# Fitting a nanobody to the loops of NapF

A phenylalanine, flanked in sequence by a threonine and a cysteine, sat in a loop of the ferredoxin-type protein NapF, offering an oily ring in a site rich in charged side chains. That site was the target for a nanobody of 115 residues.

The target sequence: MTSEPDLSRRRWLKGGLAPTRPENTLPWAKDWPSFTDGCTRCGDCQRACPERIIIAGDGGFPVLDFGRGECTFCGRCADACPEPLFAPRQEAPWHQLAEFGPACLAIGGVHCRSCEDSCEPQAIRFRPQLGAVARPELDAERCTGCGACVAGCPAGAIKILSQEQA

The starting nanobody: QVQLVESGGGLVQAGGSLRLSCAASGFTIRHMPMYWYRQAPGKEREWVAAISGADSTTEYADSVKGRFTISRDNAKNTVYLQMNSLKPEDTAVYYCYVNIRREYWGQGTQVTVSA

Folding the sequences together gives this model.
Amino acid sequence: MTSEPDLSRRRWLKGGLAPTRPENTLPWAKDWPSFTDGCTRCGDCQRACPERIIIAGDGGFPVLDFGRGECTFCGRCADACPEPLFAPRQEAPWHQLAEFGPACLAIGGVHCRSCEDSCEPQAIRFRPQLGAVARPELDAERCTGCGACVAGCPAGAIKILSQEQA
Amino acid sequence: QVQLVESGGGLVQAGGSLRLSCAASGFTIRHMPMYWYRQAPGKEREWVAAISGADSTTEYADSVKGRFTISRDNAKNTVYLQMNSLKPEDTAVYYCYVNIRREYWGQGTQVTVSA
């Protein structure tokens, strides 16, 4: 017996009434249900982004694609939105961190420091290992979640993942 | 570690000027919205000025509009608050602030404006 408490909720979400939350929502965006409830899919935030990292995702809702570049936290996407879908800028833009996957060249034993070079906050460092290639480590205190390391990774090994507190 | 260190406070007569500095370390200010707050004795901390990320748009509390200017120097990783036409009501400890994934405050710098 599975302890799935709400199969109807899963079907409802897959039924297309509201798309699944994307991994990377806009900075300062309110929670996904509130955002999709109020978003008119007008595209104003996309046109306002000087880094051109906002794209139309599932259902026409805006999402971030860090393969195109980084977030500079300028707030123009929130300023362009005519709906009350964004938190005040005094709050954190998000709670997301870089994560290194198994495709990472350094984890696979090949020298590589590209993500360290891309990380202006200096949140990524390579810890020396005796007899092995240095591996990337993230300092969560320094990481802004900006996504600059994603496009710069030659192996496509880095994702920016949400870190929600219970 | 993320740190904010304010400097430039002091004693000044009404009508005078001071420039506060906030030196940041452990992150780059280039793209982060940055803020000045102040706290007068016996009062709650209040917002004073803000500068947005890359486009450097500024905003000010009504009580300081026209007298204070926030700016930044990305090469020095430093935010400034130019305070002109100072009044005794501006007497406070001034704090630099950023929120990345949690709040970070500086230790503050005292500004005292004598009549």

All structures here were modeled, and the effects on binding are estimates that no experiment has checked. Residues are numbered sequentially along each chain, without an antibody numbering scheme.

At the start, all three of the nanobody's binding loops met NapF. CDR1 lay against that phenylalanine, Phe73, and also reached Gln90 and Glu120. CDR2 paired with Arg76, while CDR3 ran along the stretch from Gln90 to Leu97 and the loop around Cys143. At each step, a script made one or two mutations in the running best.

Step 1. Arg101Asn shortened a CDR3 residue that lay against the target's His95 and Leu97. The arginine also hydrogen-bonded to the backbone of Ala140 and Cys143 and, through its own backbone, to His95. Predicted binding strength for the variant was lower than for the running best. The model could not place it reliably, perhaps because asparagine was too short to span those parts of NapF.

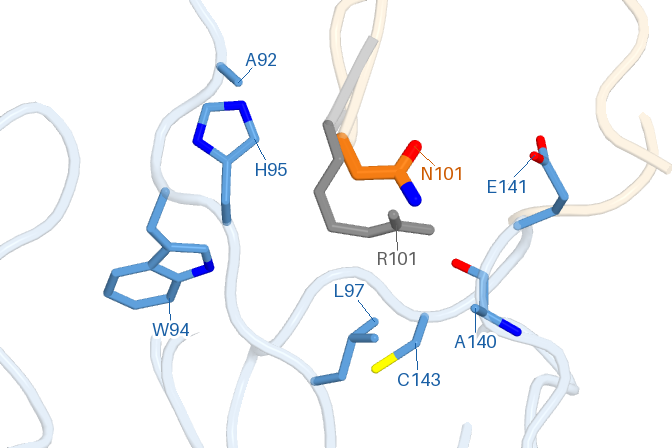
Arg101Asn laid onto the earlier design's pose, with the old side chain gray, the new one orange, and target residues including His95, Leu97, Ala140 and Cys143 blue. Dashes in these pictures mark polar contacts in a single prediction; the text counts only contacts that most of the models share.

Step 2. Asn99Asp altered a CDR3 residue that hydrogen-bonded to the backbone of NapF's Gln90 and rested against Glu91 and Ala92. In terms of predicted binding, this was a setback, and the variant's position on the target was uncertain. Aspartate has much the same shape as asparagine but cannot donate a side-chain hydrogen bond, and its charge may have been unwelcome beside Glu91.

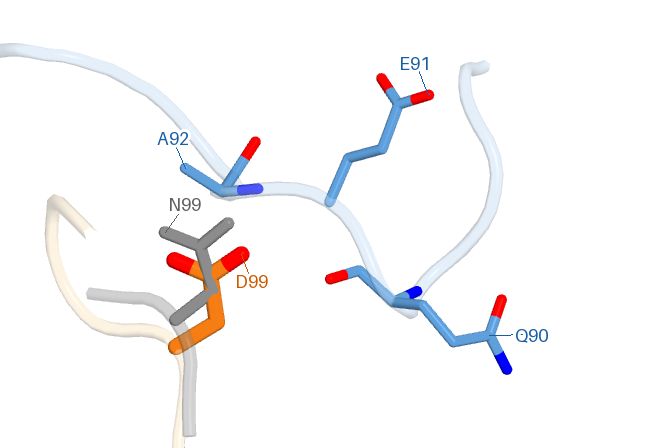
Asn99Asp with the target's Gln90, Glu91 and Ala92.

Step 3. Gly26Ile added a branched side chain in CDR1, where glycine had only grazed the target's Pro121 and Arg142. The variant was modeled as a much stronger binder and became the running best. Ile26 leaned against Arg142 and formed a hydrogen bond to it through the nanobody's backbone. Arginine's hydrocarbon stem can suit a nonpolar neighbor, and replacing a flexible glycine may also have steadied the loop.

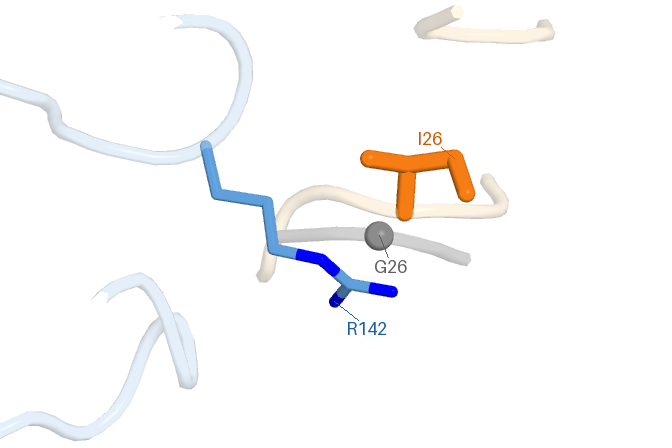
Gly26Ile with the target's Arg142.

Step 4. Arg30Met removed the charge from a CDR1 residue that lay against NapF's Glu120 and formed a salt bridge with it. The calculation suggested poorer binding, so arginine stayed. Met30 still touched Glu120, but the nanobody's Ile26 no longer packed against Arg142, nor its His31 against Thr72. Leaving the glutamate without its polar partner was a likely cost.

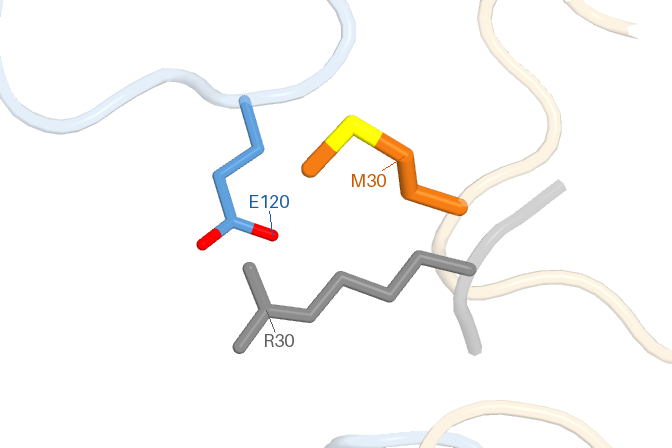
Arg30Met with the target's Glu120.

Step 5. Ile26Tyr/Tyr97Val changed both the isoleucine beside the target's Arg142 and a CDR3 tyrosine that rested on Gln90 and hydrogen-bonded to its backbone. Computed binding strength was far lower than for the running best, and no dependable binding arrangement emerged. Valine could not supply the tyrosine's hydroxyl, and a ring may have fitted badly at position 26, but the two effects could not be separated.

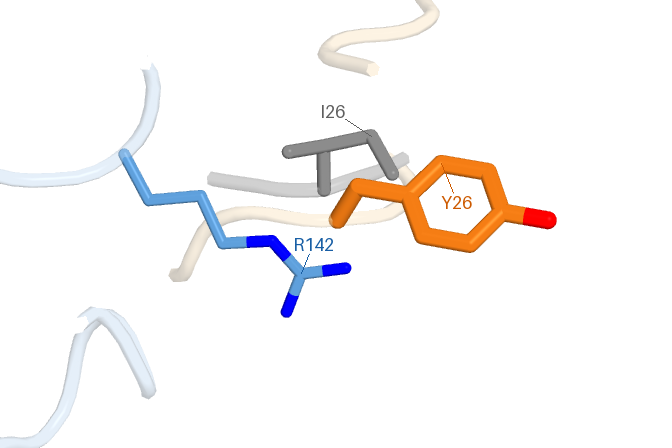
Ile26Tyr with the target's Arg142.

Step 6. Tyr35His/Asp55Glu involved a CDR1 tyrosine that lay against NapF's Gln90 and hydrogen-bonded to the backbone of Arg89 and Gln90, along with a CDR2 aspartate salt-bridged to Arg76. For predicted binding, the pair was neither a gain nor a loss, and it was not kept. His35 stayed against Gln90 without the hydrogen bonds, and Glu55 preserved the salt bridge. A ring for a ring and an acid for an acid seemed to conserve what mattered.

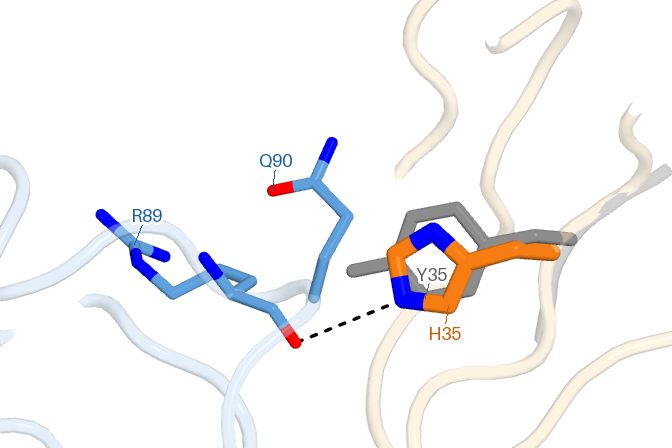
Tyr35His with the target's Arg89 and Gln90.

Step 7. Tyr35Ser/Arg101Tyr removed the ring next to the target's Gln90 and replaced the arginine that reached His95, Leu97, Ala140 and Cys143. The variant was predicted to be a much weaker binder, with no trustworthy placement on NapF. Serine probably covered too little surface, and a rigid tyrosine may have imitated arginine poorly. Either could have been responsible.

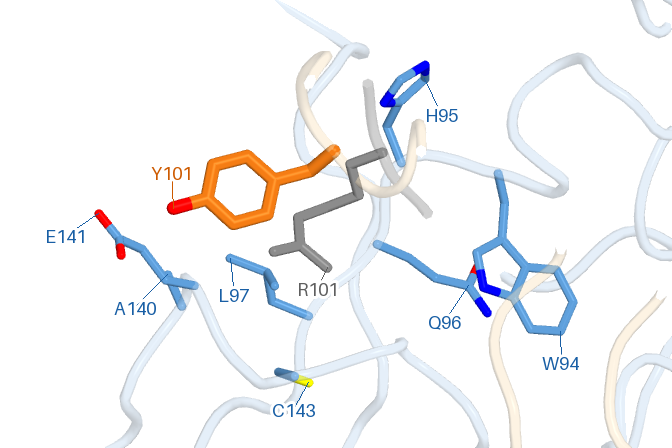
Arg101Tyr with target residues including His95, Leu97, Ala140 and Cys143.

Step 8. Gly53Phe/Arg101Val enlarged a CDR2 glycine that skimmed NapF's Phe73 and shortened the arginine lying along His95 and Leu97. Modeling suggested far poorer binding and left the new contacts unresolved. Valine lacked arginine's reach and hydrogen-bond donors, while phenylalanine may have crowded CDR2, so the loss could not be assigned to one mutation.

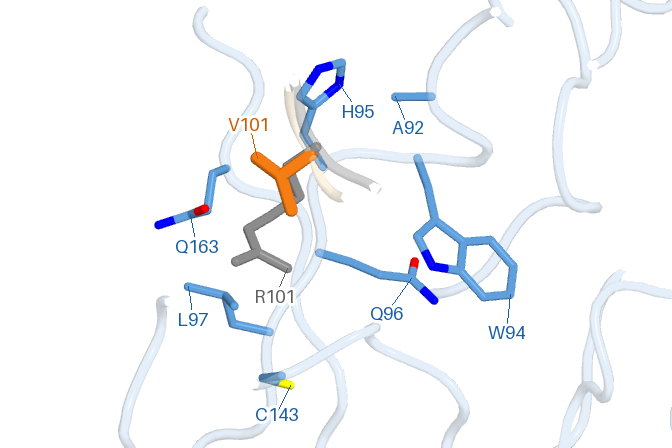
Arg101Val laid onto the earlier design's pose, with target residues including Trp94, His95, Leu97 and Cys143.

Step 9. Ser52Met/Asp55Glu lengthened two CDR2 residues, a serine in faint contact with the target's Cys74 and the aspartate paired with Arg76. Predicted binding strength was higher than for the running best, and both mutations were carried forward alongside Ile26. Met52 settled against Cys74 and Arg89, Glu55 held the salt bridge to Arg76, and the nanobody's Glu59 gained one to Arg89. Methionine's flexible, nonpolar chain plausibly filled space that serine had left open, although neither mutation was tried alone.

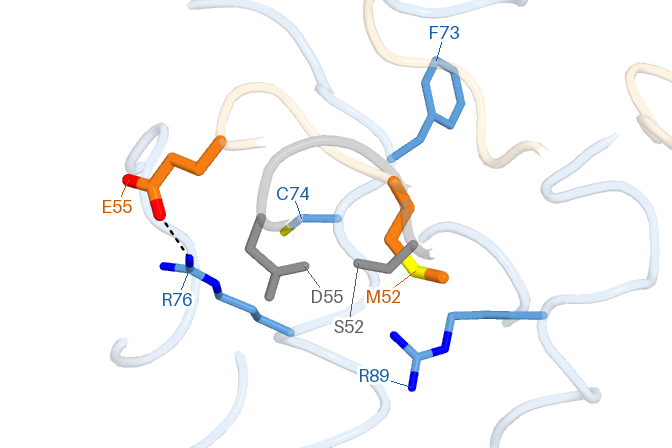
Ser52Met/Asp55Glu with the target's Phe73, Cys74, Arg76 and Arg89.

Step 10. Thr28Asn/Tyr35Ala changed two CDR1 residues. The threonine rested on NapF's Glu120, and the tyrosine lay against Gln90 while hydrogen-bonding to the backbone of Arg89. In terms of expected binding, this was a long way backward, and the model found no convincing fit. Stripping away the ring was a likely cause, though the asparagine may have contributed.

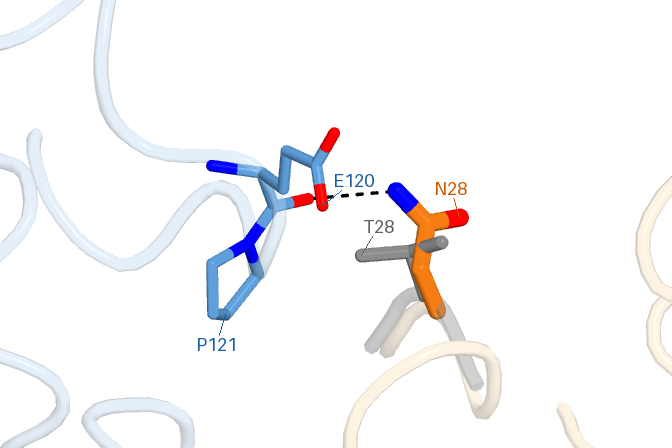
Thr28Asn with the target's Glu120 and Pro121.

Step 11. Tyr35Gln changed only the tyrosine beside the target's Arg89 and Gln90. The variant was computed to be a much weaker binder. Gln35 still touched Gln90 but made no hydrogen bond to the Arg89 backbone. Elsewhere on the nanobody, Glu59 lost its salt bridge and Tyr97 its packing against Gln90. Histidine had gone without that hydrogen bond in step 6, so the missing flat ring, which may have supported neighboring contacts, seemed the better explanation.

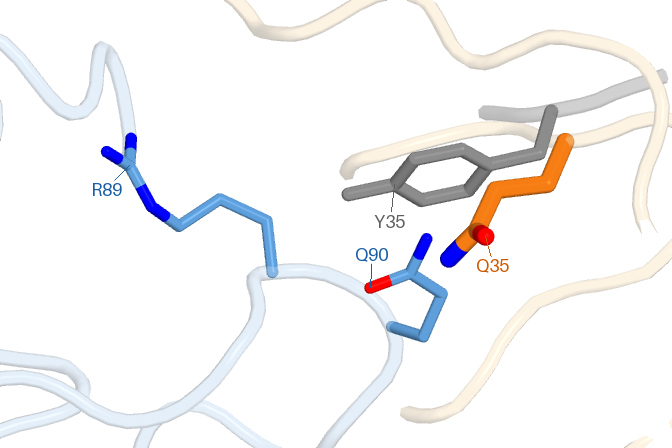
Tyr35Gln with the target's Arg89 and Gln90.

Step 12. Tyr35Leu/Thr57Ser put an aliphatic side chain in place of the ring on NapF's Gln90 and trimmed a CDR2 threonine that brushed Arg76. The prediction pointed to poorer binding. Leu35 remained against Gln90, while Ser57 had no lasting contact with the target. Hydrophobicity alone was apparently not enough at position 35, though the serine could have shared the blame.

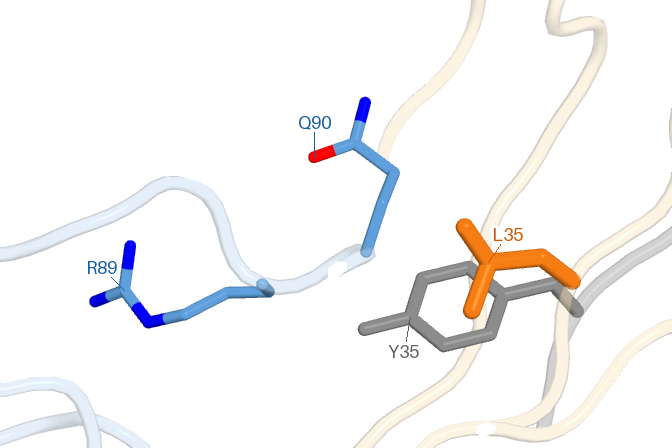
Tyr35Leu with the target's Arg89 and Gln90.

Step 13. Arg30Asn swapped the CDR1 arginine salt-bridged to the target's Glu120 for a short, neutral amide. Modeled binding strength seemed level with the running best, which kept its arginine. Asn30 hydrogen-bonded to Glu120, while the nanobody's Met52 and Glu59 lost their contacts with Arg89. Set beside the methionine of step 4, this suggested that Glu120 needed a polar partner more than a charged one.

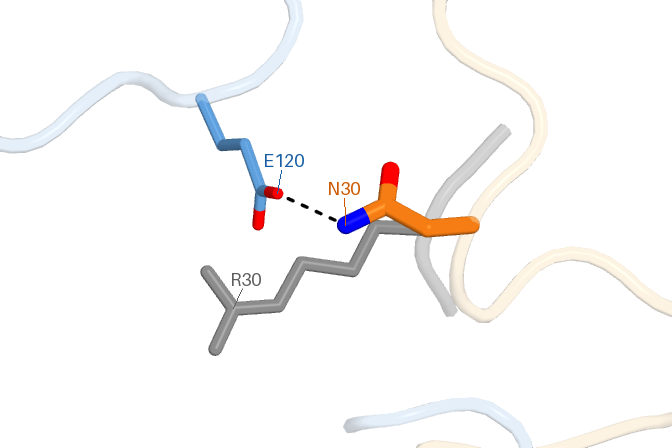
Arg30Asn with the target's Glu120.

Step 14. Phe27Trp enlarged a CDR1 ring that scarcely reached NapF's Arg142. For predicted binding, it was a move backward. Trp27 made only glancing contact with Pro121 and Arg142, and the salt bridge from the nanobody's Glu59 to Arg89 disappeared. That bridge had also vanished without penalty in step 13, so the contacts did not explain the result.

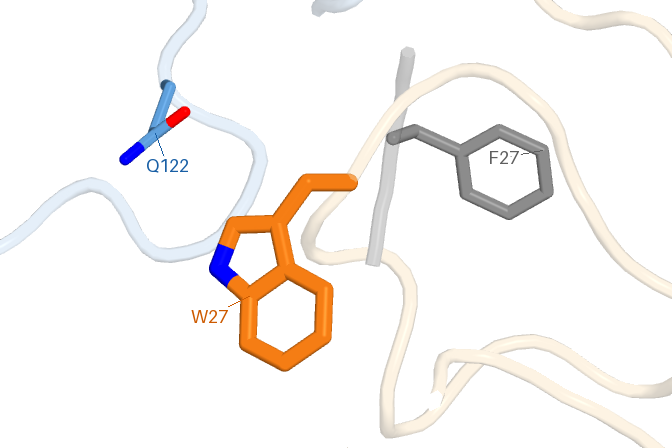
Phe27Trp, with the old binder laid onto the new pose and the target's Gln122 drawn.

Step 15. Tyr35Phe/Glu55Lys took the hydroxyl from the tyrosine bonded to the target's Arg89 backbone and reversed the charge facing Arg76. The variant was predicted to be about as effective a binder as the running best and was not adopted. Phe35 lay against Arg89 and Gln90, Lys55 sat near the similarly charged Arg76, and the nanobody's Glu59 lost its salt bridge. The ring apparently mattered more than its hydroxyl or these charge pairs, though one mutation may have offset the other.

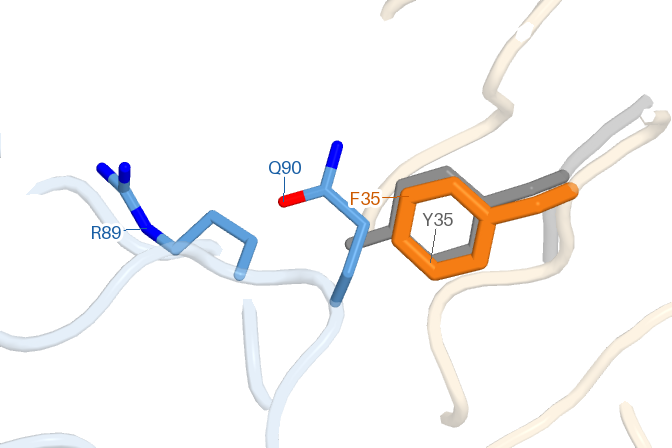
Tyr35Phe with the target's Arg89 and Gln90.

Step 16. Gly53Tyr/Tyr104Phe replaced the CDR2 glycine lightly touching NapF's Thr72, Phe73 and Cys74, together with a CDR3 tyrosine hydrogen-bonded to Glu141. The calculation suggested far poorer binding. Tyr53 pressed against Thr72, and Phe104 had no steady partner. The nanobody's His31 gained a hydrogen bond to Glu120, but its Ala54 lost contact with Thr72, its Arg30 stopped packing against Glu120, and its Glu59 lost the salt bridge. Bulk at position 53 may have shifted the loops, and the missing hydroxyl at 104 could also have counted.

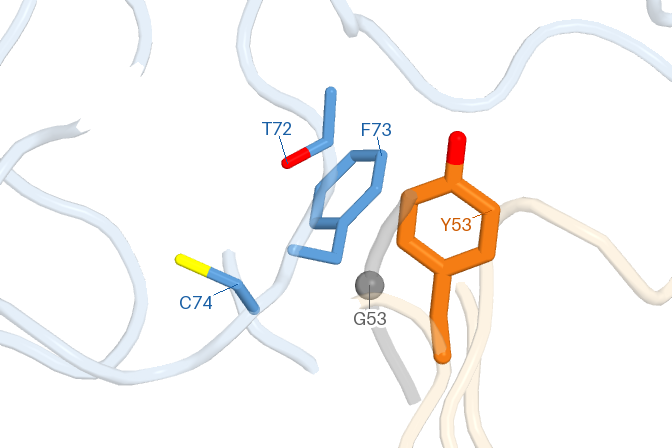
Gly53Tyr with the target's Thr72, Phe73 and Cys74.

The best design overall was the one from step 9, carrying Gly26Ile/Ser52Met/Asp55Glu. It was predicted to bind far better than the starting nanobody, and its interface was modeled with moderate confidence.

Its sequence: QVQLVESGGGLVQAGGSLRLSCAASIFTIRHMPMYWYRQAPGKEREWVAAIMGAESTTEYADSVKGRFTISRDNAKNTVYLQMNSLKPEDTAVYYCYVNIRREYWGQGTQVTVSA

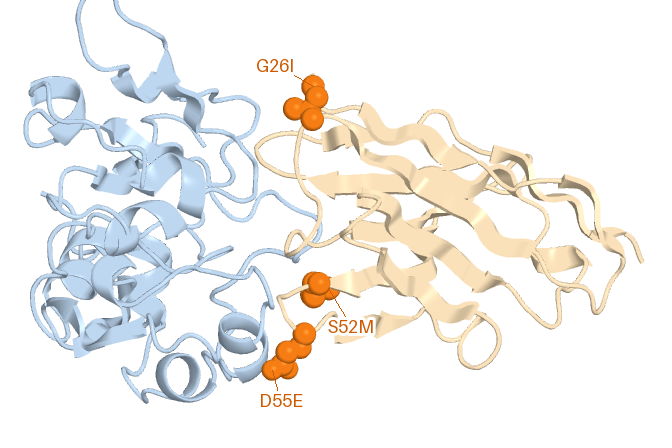
The whole final complex, with NapF pale blue, the nanobody pale orange and the side chains that differ from the start as orange spheres.

Against this target, the predictions favored a binder that engaged NapF from Arg89 to Leu97. That meant an aromatic ring at nanobody position 35, the hydrogen-bonding amide of Asn99 and the long reach of Arg101, probably helped by Tyr97. At position 35, variants with histidine or phenylalanine held level, while those with serine, alanine, leucine or glutamine fell back, although only glutamine was tried alone.

Around that core, the models preferred isoleucine at position 26 against the target's Arg142, a polar side chain at 30 for Glu120, and Met52 together with Glu55 near Cys74, Arg76 and Arg89. Individual salt bridges appeared negotiable. The predictions argued against an acid at 99, a shorter side chain at 101, methionine at 30 and tryptophan at 27. On the weaker evidence of paired mutations, they also favored keeping large rings out of position 53, next to the target's Phe73.